Side-chain replacements in a minibinder against a Knr4/Smi1-like protein

The target is a Knr4/Smi1-like domain-containing protein from Bacillales.

Target sequence: MSIELILSSLNKRLGKEKTITIQRENGEIINVTCDWNNPVTDQELKEFSLKTSHILPKDFYAFLKLCNGGKLFSEGMDYFELFNIKEMLNYLNEYDTDINYYKSAYDKSWYMIGYYKGYGDYLFIDSEKVANCEDDYLIYVQVGDIQRLSMNFETWLDRFIVAQGARYWLW

Starting binder: SEEFDKLRRELIKVGWVVVLSPEGSSEFFKEAFEELLKELKEEGKINEEEVQFLRRWFKRVIRRREAR

The two are predicted to dock like this:
């Protein structure tokens, strides 16, 4: 499944108003919005590569070329945010000061790509995995717990959309 | 707001301390967090909606501490 097909399918469901009705994990039925940013520019990509040694995996790069982040399943103050590339640069060291509360010495190879505002959870890419051509480079960080996901960004996003914003990887 | 989003992310660090700290009780941390919310609201840094948002989140933090 390509990123282009995943986004096309979601945009078809959202329609022109960018809203859908979903059922949350607790059974609540709500109306949410999904809003995608414009594509990343070549200059923004160049700045990222110049300012960091972090590596954009192929599928995530394809995503950025279509959408430089966005806010997903937004209702009030709750949403999943995928950061734009400038935000990713700005947040590079946000979690490095908390290393004593994480189990992994590899968090220096991680960069933050999004967060689930209502839950206070973060999504990271592990550049070391990407450099080794490994497809299981996603990390999900909840307060008190770190989970390596056994999937790439393309698969994660497709399933996240199918699950209507549920944190299905925690089930 | 952008100020709230920044504060929100800083408060996640407090959540890690609460879940992982070997000392203290859930009641202690609940009382301390409520005092922090009161101060932030009195200083005009958060409104009532934001207080309720942070309370819902902190309940989950406490649940995680109690499950450890």
């Amino acid at each position: 499944m390509s990123i282009e097909l995943i986004l096309s399918s979601l945009n078809k469901r959202l329609g022109k108003e960018k809203t859908i009705t979903i059922q949350r994990e607790n059974g609540e039925i709500i109306n949410v919005t999904c809003d995608w940013n414009n594509p990343v520019t070549d200059q923004e990509l160049k700045e990222f590569s110049l300012k960091t040694s972090h590596i954009l995996p192929k599928d995530f790069y394809a995503f950025l070329k279509l959408c430089n982040g966005g806010k997903l399943f937004s209702e009030g103050m709750d949403y999943f945010e995928l950061f734009n590339i400038k935000e990713m640069l700005n947040y590079l060291n946000e979690y490095d000061t908390d290393i004593n509360y994480y189990k992994s010495a590899y968090d220096k190879s991680w960069y933050m790509i999004g967060y689930y505002k209502g839950y206070g959870d973060y999504l990271f890419i592990d550049s070391e995995k990407v450099a080794n051509c490994e497809d299981d480079y996603l990390i999900y960080v909840q307060v008190g717990d770190i989970q390596r996901l056994s999937m790439n960004f393309e698969t994660w996003l497709d399933r996240f959309i199918v699950a209507q914003g549920a944190r299905y990887w925690l089930w | 707001s952008e100020e709230f989003d920044k504060l929100r992310r800083e408060l996640i660090k407090v959540g890690w301390v609460v879940v992982l700290s070997p000392e203290g009780s859930s009641e202690f941390f609940k009382e301390a967090f409520e005092e922090l919310l009161k101060e932030l609201k009195e200083e005009g840094k958060i409104n009532e909606e934001e207080v309720q948002f942070l309370r819902r989140w902190f309940k989950r933090v406490i649940r995680r501490r109690e499950a450890r």

All structures and binding effects here are predictions from modelled interfaces, and none has been measured.

The first variant changes the binder's aspartate 5 to glutamine in helix 1 and tryptophan 57 to leucine in helix 3. The modelled interface deteriorates sharply, leaving no reliable pose. In the starting design, Asp5 forms a salt bridge with the target's Lys117, while Trp57 lies against the target's Tyr119 and hydrogen-bonds to its backbone. Glutamine lacks the charge and leucine the hydrogen-bond donor, so either loss could matter.

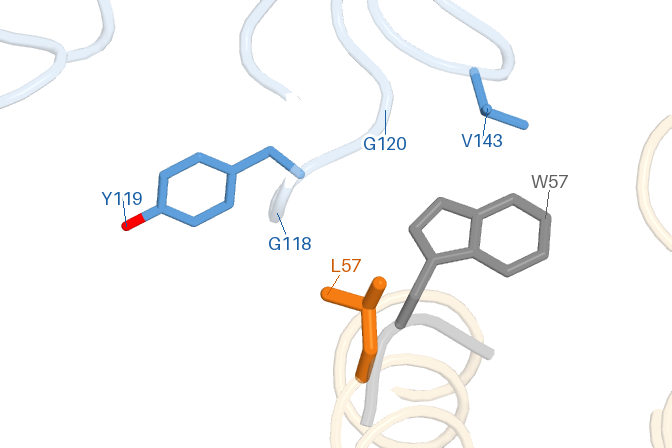
Tryptophan 57 to leucine, overlaid on the starting pose near Tyr119, with the old side chain gray, the new one orange and target residues blue. Each close-up shows one of several predicted models, with close polar atoms joined by dashes; the text follows the consensus of the predictions, so the two can differ.

Variant 2 takes arginine 8 to phenylalanine in helix 1, with phenylalanine 58 to tryptophan and arginine 60 to tyrosine in helix 3. Together they are predicted to strengthen binding. Phe8 trades a hydrogen bond to the backbone of the target's Lys117 for packing against Tyr115, Lys117 and Gly120, a surface that plausibly suits a flat ring. Tyr60 gives up a backbone bond to the target's Gly118, stays against Tyr119 and hydrogen-bonds to Gln142 and Arg167. The binder's Arg56 also pairs with the target's Asp78, while position 58 makes no lasting contact. The credit cannot be divided, and all three replacements pass into the new parent.

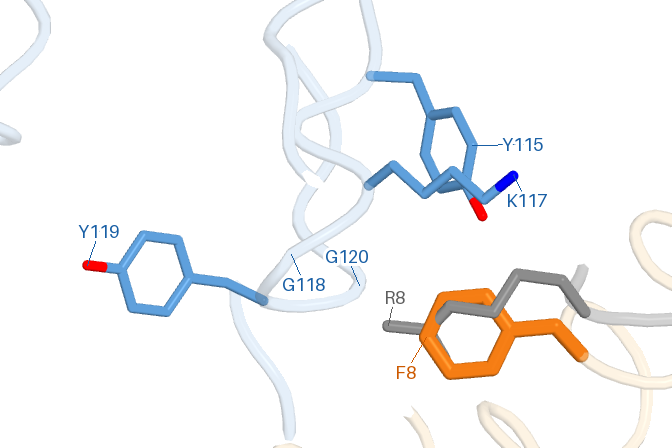
Arginine 8 to phenylalanine, beside the target's Tyr115, Lys117 and Gly120.

Changing isoleucine 12 to tyrosine and tryptophan 57 to phenylalanine is predicted to be very harmful. No dependable pose emerges, and the parent stays. Ile12, in helix 1, rests on the target's Gly120 and Tyr122, where a larger ring may fit poorly. Phenylalanine keeps position 57 aromatic but cannot hydrogen-bond to the backbone of the target's Tyr119.

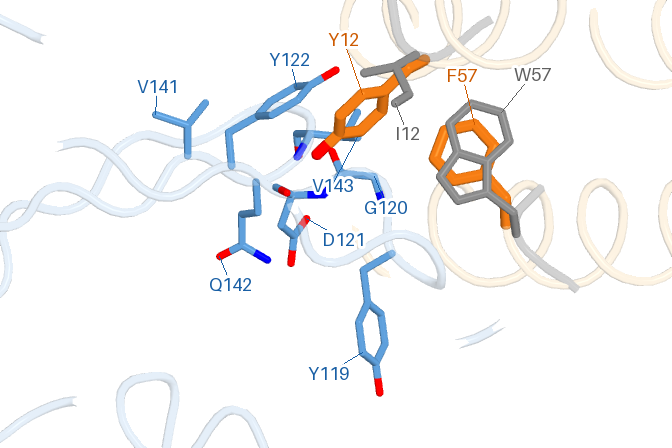
Isoleucine 12 to tyrosine and tryptophan 57 to phenylalanine, overlaid on the parent's pose near the target's Tyr119, Gly120 and Tyr122.

With glutamate 49 to aspartate and tyrosine 60 to tryptophan, both in helix 3, predicted binding weakens greatly. The shorter Asp49 only grazes the target's Met77. Trp60 still covers the target's Tyr119 but loses the bonds to Gln142 and Arg167, presumably for want of the hydroxyl. The binder's Leu20 gains contact with the target's Tyr102, but the variant is dropped.

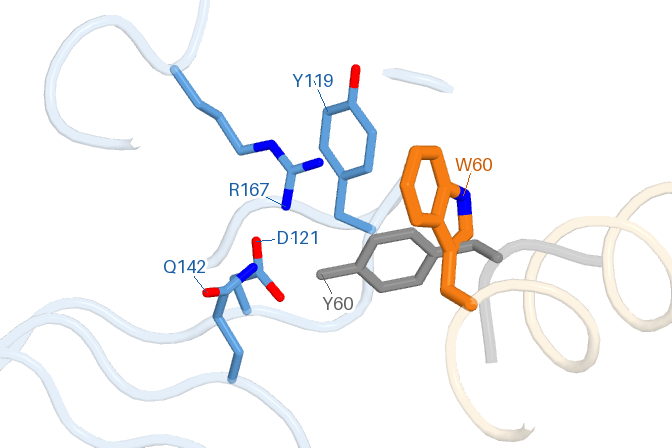
Tyrosine 60 to tryptophan, with the target's Tyr119, Gln142 and Arg167.

Variant 5, lysine 13 to methionine in helix 1 and glutamate 50 to isoleucine in helix 3, is predicted to impair binding. The parent's Lys13 forms a salt bridge with the target's Asp96, whereas neutral methionine finds no stable partner. Position 50 touches the target's Met77 either way, so the lost charge pair is the more visible explanation. Neither replacement is kept.

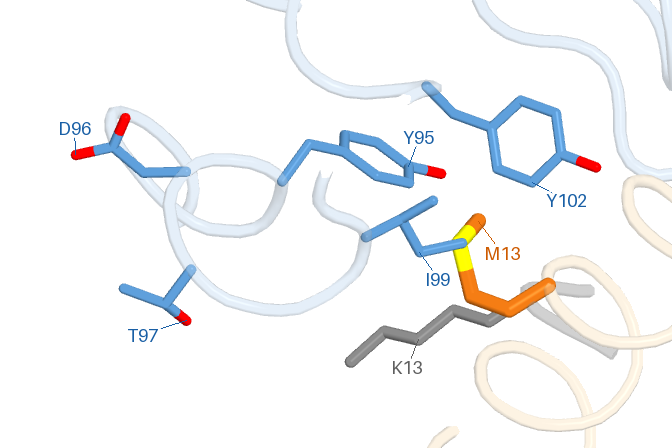
Lysine 13 to methionine, near the target's Asp96.

The modelled interface deteriorates severely with phenylalanine 4 to glutamate and glutamate 50 to aspartate. In the parent, both residues lean on the target's Met77, from helices 1 and 3 respectively. A carboxylate in place of a ring and a shortened neighbour would offer that nonpolar side chain less cover. This remains an inference, since the variant has no trustworthy pose, and it is discarded.

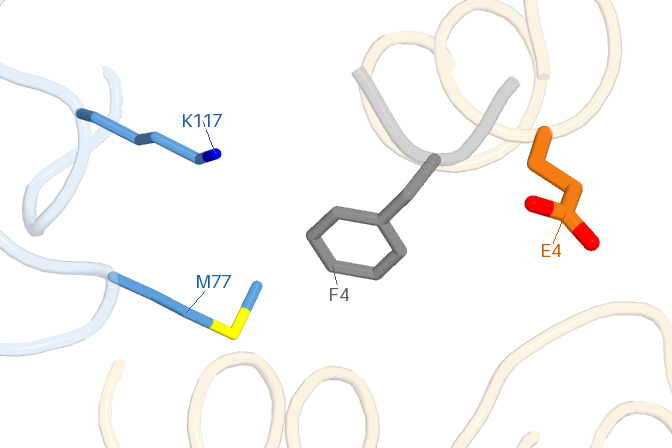
Phenylalanine 4 to glutamate, overlaid on the parent's pose beside the target's Met77 and Lys117.

Next come phenylalanine 8 to leucine and lysine 13 to phenylalanine, which are predicted to weaken binding substantially. Leu8 touches only the target's Lys117, letting go of Tyr115 and Gly120. Phe13 reaches the target's Tyr101 and Tyr102 but forfeits the salt bridge to Asp96. The new aromatic packing apparently does not cover these losses, and the parent is retained.

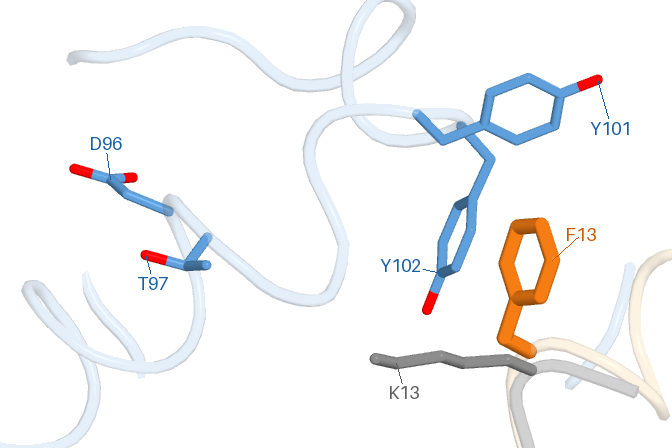
Lysine 13 to phenylalanine, with the target's Asp96, Tyr101 and Tyr102.

Variant 8 combines arginine 9 to isoleucine and isoleucine 12 to valine in helix 1 with arginine 64 to histidine in helix 3. It is predicted to be very harmful and is set aside. In the parent, Arg9 touches the target's Tyr91, Ile12 covers Gly120 and Tyr122, and Arg64 meets Gln142 and bonds to the backbone of Val143. Each new side chain is shorter, but without a credible pose none can be singled out.

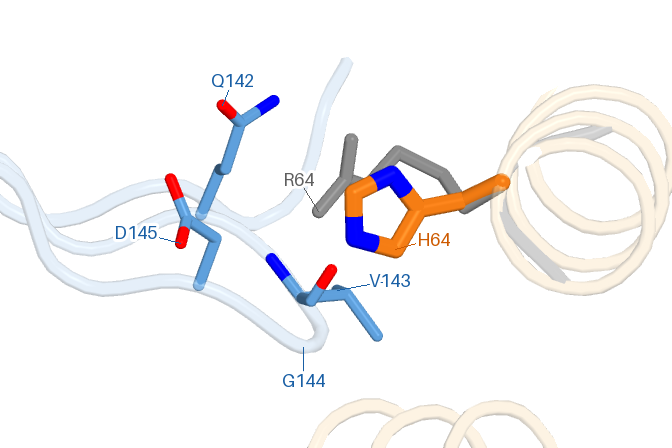
Arginine 64 to histidine, overlaid on the parent's pose near the target's Gln142, Val143 and Asp145.

The modelled interface improves with arginine 9 to lysine and glycine 15 to alanine, both in helix 1. Where Arg9 rested on the target's Tyr91, Lys9 forms a salt bridge with Glu94 and lies against Tyr95. Alanine's methyl group turns a glancing contact with the target's Val143 into real packing, and alanine generally stabilizes a helix better than glycine. The binder's Phe53 also gains contact with the target's Asp78. This variant becomes the parent.

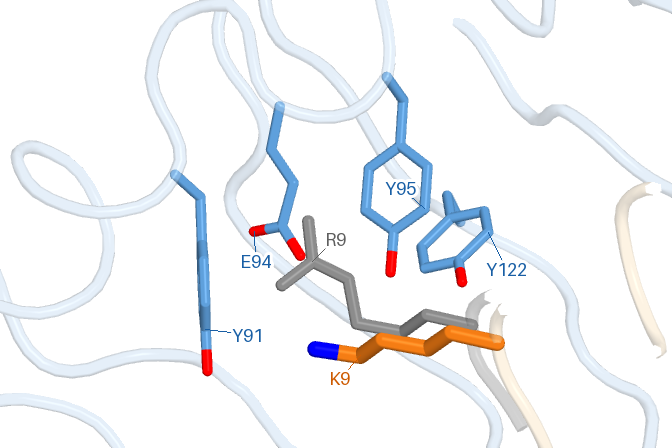
Arginine 9 to lysine, with the target's Tyr91, Glu94 and Tyr95.

Serine 26 to asparagine in helix 2, paired with arginine 64 to histidine, is predicted to be helpful. Position 26 has no persistent target contact in either form. His64 preserves arginine's contacts with the target's Gln142 and Val143 and adds a hydrogen bond to Asp145. The binder's terminal Arg68 now pairs with Asp145 too, and bonds to the backbone of Gly144. The compact histidine may leave it room, although the two replacements are not separated. Both are carried forward.

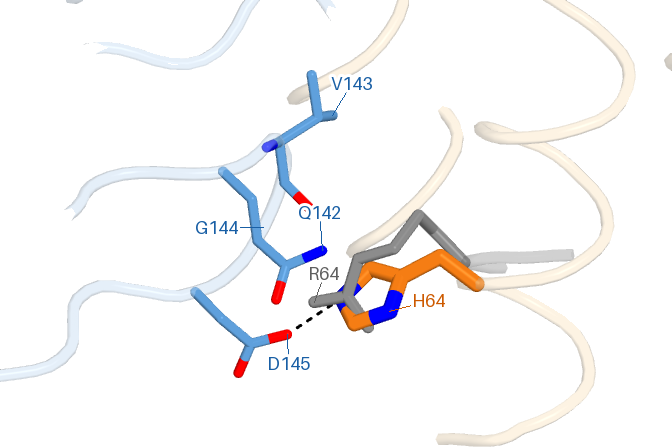
Arginine 64 to histidine, beside the target's Gln142, Val143, Gly144 and Asp145.

Variant 11 changes leucine 20 to asparagine, glutamate 49 to tryptophan and histidine 64 to arginine. Predicted binding weakens drastically, with no reliable pose, so the parent stands. Leu20, in helix 1, sits against the target's Tyr101, Tyr102 and Gly144, a patch probably ill suited to a polar amide. Added bulk beside the target's Met77 and removal of the histidine that bonds to Asp145 could also contribute.

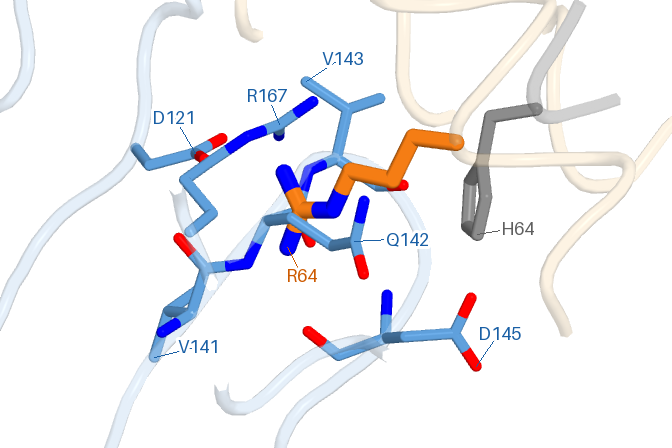
Histidine 64 to arginine, overlaid on the parent's pose near the target's Gln142, Val143 and Asp145.

Taking aspartate 5 to tyrosine, phenylalanine 8 to threonine and tyrosine 60 to leucine is predicted to impair binding severely. The replacements remove the charge paired with the target's Lys117, the ring over Tyr115 and Gly120, and the ring against Tyr119. No convincing pose remains to show which matters most, and none is adopted.

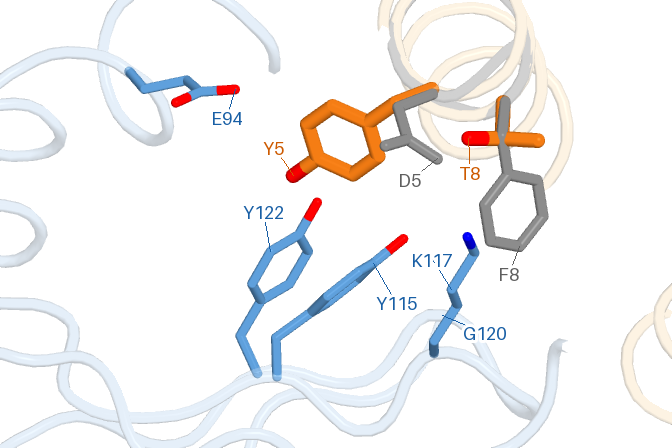
Aspartate 5 to tyrosine and phenylalanine 8 to threonine, overlaid on the parent's pose near the target's Tyr115, Lys117 and Gly120.

Returning lysine 9 to arginine and histidine 64 to arginine is predicted to be harmful. In the current parent, Lys9 only brushes the target's Glu94 and Tyr122, so Arg9 actually gains a salt bridge with Glu94. The binder's Ile12 and Tyr60 gain contacts too. However, Arg64 lacks the bond to the target's Asp145, Arg68 loses its hold on Gly144 and Asp145, and Leu20 leaves Gly144. The losses around this segment seem to outweigh the gains, and the parent is unchanged.

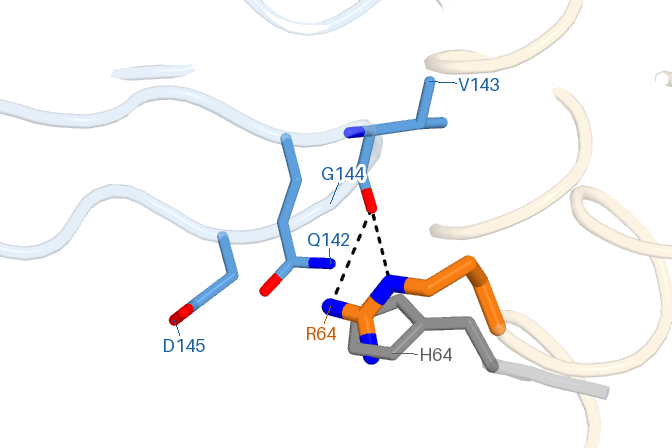
Histidine 64 to arginine, with the target's Val143, Gly144 and Asp145.

The modelled interface deteriorates in variant 14, which takes leucine 20 to methionine, phenylalanine 53 to methionine and histidine 64 to asparagine. Met20 leaves the target's Tyr101 and Tyr102 and scarcely reaches Gly144. Met53, in helix 3, keeps the target's Met77 and Lys117 but loses Asp78 and Gly118. Asn64 retains only the backbone bond to Val143, and Arg68 no longer pairs with the target's Asp145. With contacts thinning at every changed site, the cause may be shared. The variant is not kept.

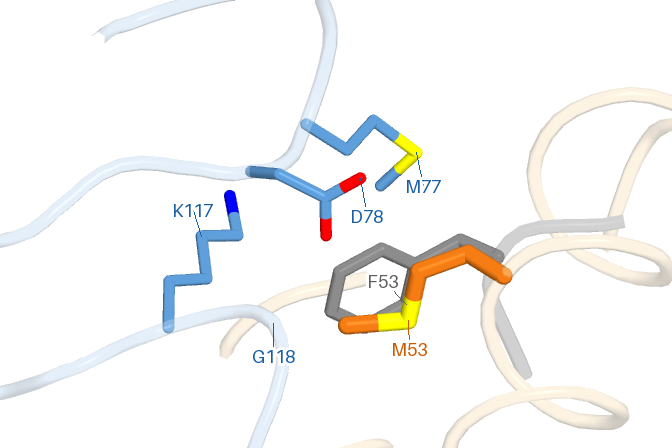
Phenylalanine 53 to methionine, among the target's Met77, Asp78, Lys117 and Gly118.

Aspartate 5 to glutamate, together with phenylalanine 53 to methionine, is predicted to weaken binding greatly. Glu5 maintains the salt bridge to the target's Lys117, but Met53 again misses Asp78 and Gly118. The pose shifts, and both His64 and Arg68 lose their bonds to the target's Asp145. A longer acid or a missing ring might disturb the seating of the helices, though the contacts do not settle which. The parent stays.

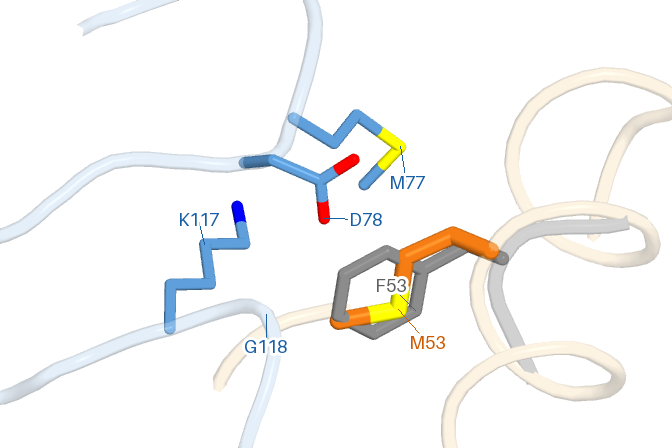
Phenylalanine 53 to methionine, with the target's Met77, Asp78, Lys117 and Gly118.

Variant 16 has isoleucine 12 to leucine, phenylalanine 53 to tyrosine and arginine 56 to glutamine. It is predicted to be very harmful, gives no dependable pose and is dropped. Glutamine cannot reproduce the salt bridge from helix 3 to the target's Asp78. Tyrosine adds a hydroxyl to a closely surrounded ring, and leucine alters the branching against the target's Gly120. Any of these could be responsible.

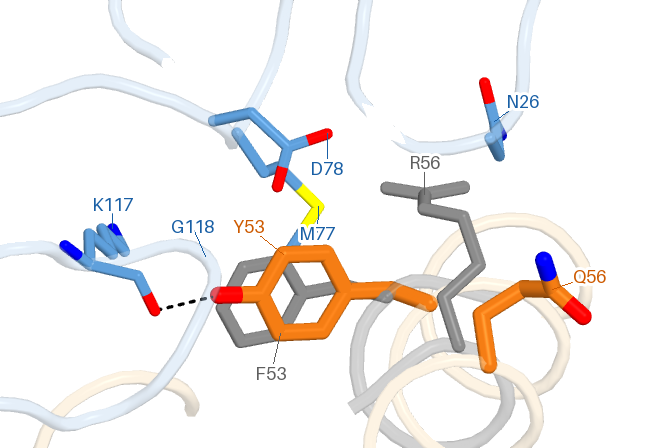
Phenylalanine 53 to tyrosine and arginine 56 to glutamine, near the target's Met77, Asp78 and Lys117.

For valine 19 to tryptophan in helix 1 and phenylalanine 53 to isoleucine, the prediction is much weaker binding. Position 19 moves from the target's Val143 to Gly144, and Ile53 holds only Met77. The binder's unchanged Phe8 also comes away from the target's Tyr115, Lys117 and Gly120, suggesting that the poorer fit spreads beyond the replaced residues. Neither change is retained.

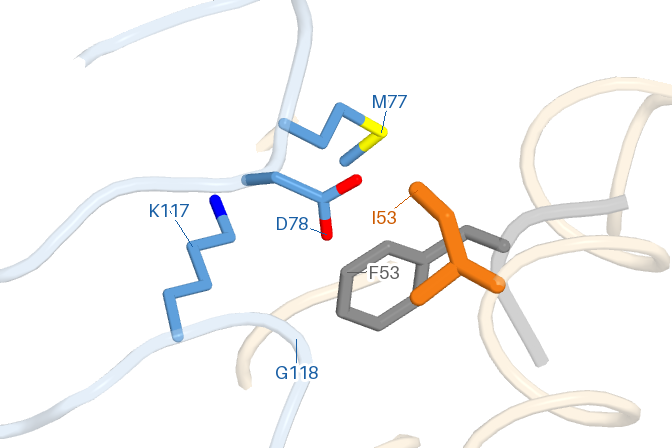
Phenylalanine 53 to isoleucine, beside the target's Met77, Asp78, Lys117 and Gly118.

Replacing isoleucine 12 with tyrosine and tryptophan 16 with threonine makes the modelled interface deteriorate sharply. Trp16, in helix 1, fills a largely nonpolar site formed by the target's Ile99, Tyr102, Val141, Val143, Gly144 and Ile146, whereas threonine hardly reaches Val143. Tyr12 keeps the target's Gly120 and adds packing and a backbone bond at Val143, apparently too little to compensate. The binder's Phe8 and Phe53 also lose contacts, and its Arg56 approaches the target's like-charged Arg24. The parent is kept.

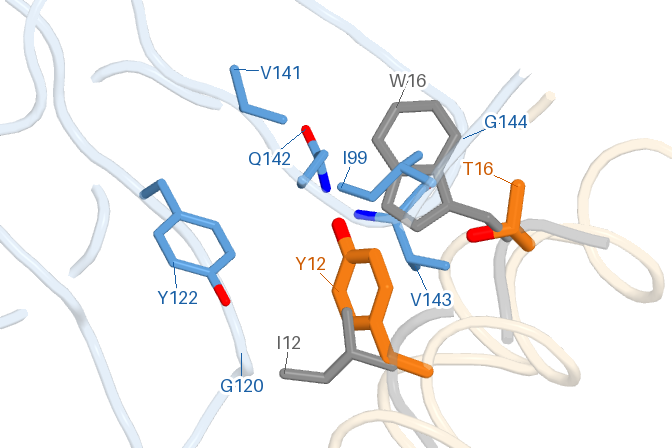
Tryptophan 16 to threonine and isoleucine 12 to tyrosine, with the target's Ile99, Gly120, Val141 and Val143.

Lysine 9 to phenylalanine with tryptophan 57 to alanine is predicted to impair binding heavily, and no credible pose is found. Phenylalanine removes a positive charge near the target's Glu94, although Lys9 makes only faint contact there. Alanine removes both the packing and the backbone bond at the target's Tyr119, which looks the likelier cause. This variant is also discarded.

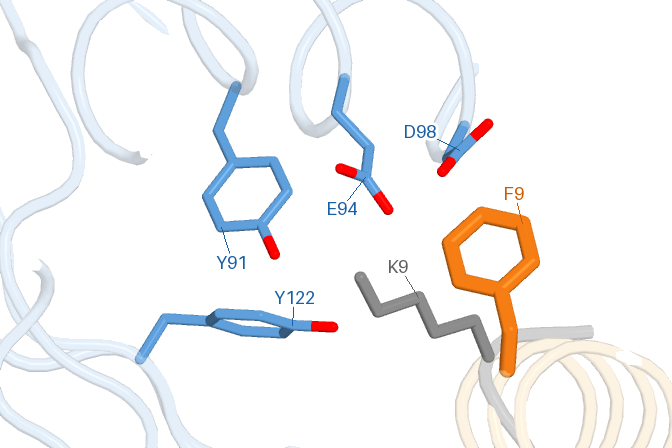
Lysine 9 to phenylalanine, overlaid on the parent's pose near the target's Tyr91, Glu94 and Tyr122.

The best design overall is variant 10, with a confidently modelled interface and far stronger predicted binding than the start. It carries Phe8, Lys9, Ala15, Asn26, Trp58, Tyr60 and His64.

Final binder: SEEFDKLFKELIKVAWVVVLSPEGSNEFFKEAFEELLKELKEEGKINEEEVQFLRRWWKYVIRHREAR

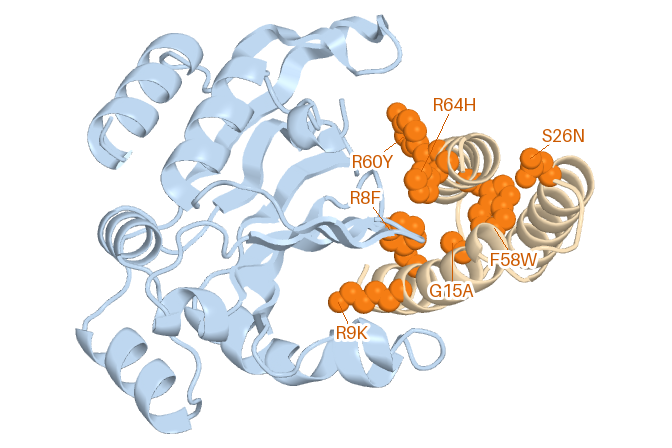
The final complex, with the target pale blue, the binder pale orange and the side chains that differ from the start as orange spheres.

The predictions favor a binder that lays aromatic side chains from helices 1 and 3 against this target. Trp16 fills the site around the target's Ile99, Val141 and Ile146, Phe8 covers Tyr115 and Gly120, and Phe53 spans Met77 to Gly118. Trp57 and Tyr60 meet the target's Tyr119, with tryptophan also bonding to its backbone. Nonpolar residues complete the fit: Phe4 on the target's Met77, Ile12 on Gly120, Ala15 and Val19 on Val143, and Leu20 on Tyr101 and Tyr102.

Around this packing, the models favor complementary polar groups: Asp5 for the target's Lys117, Arg56 for Asp78, and His64 with Arg68 for Asp145. Lysine is preferred at position 13, near the target's Asp96 and Asp98, while the evidence for lysine over arginine at position 9 is weaker.

The predictions argue against shrinking the aromatic anchors, putting polar groups on the nonpolar patches, neutralizing the paired charges or shortening the glutamates beside the target's Met77. Every variant that alters Ile12, Phe53 or Trp57 fares worse in the models, even with similar side chains. Because replacements always come in combination, these preferences are inferred from patterns across variants.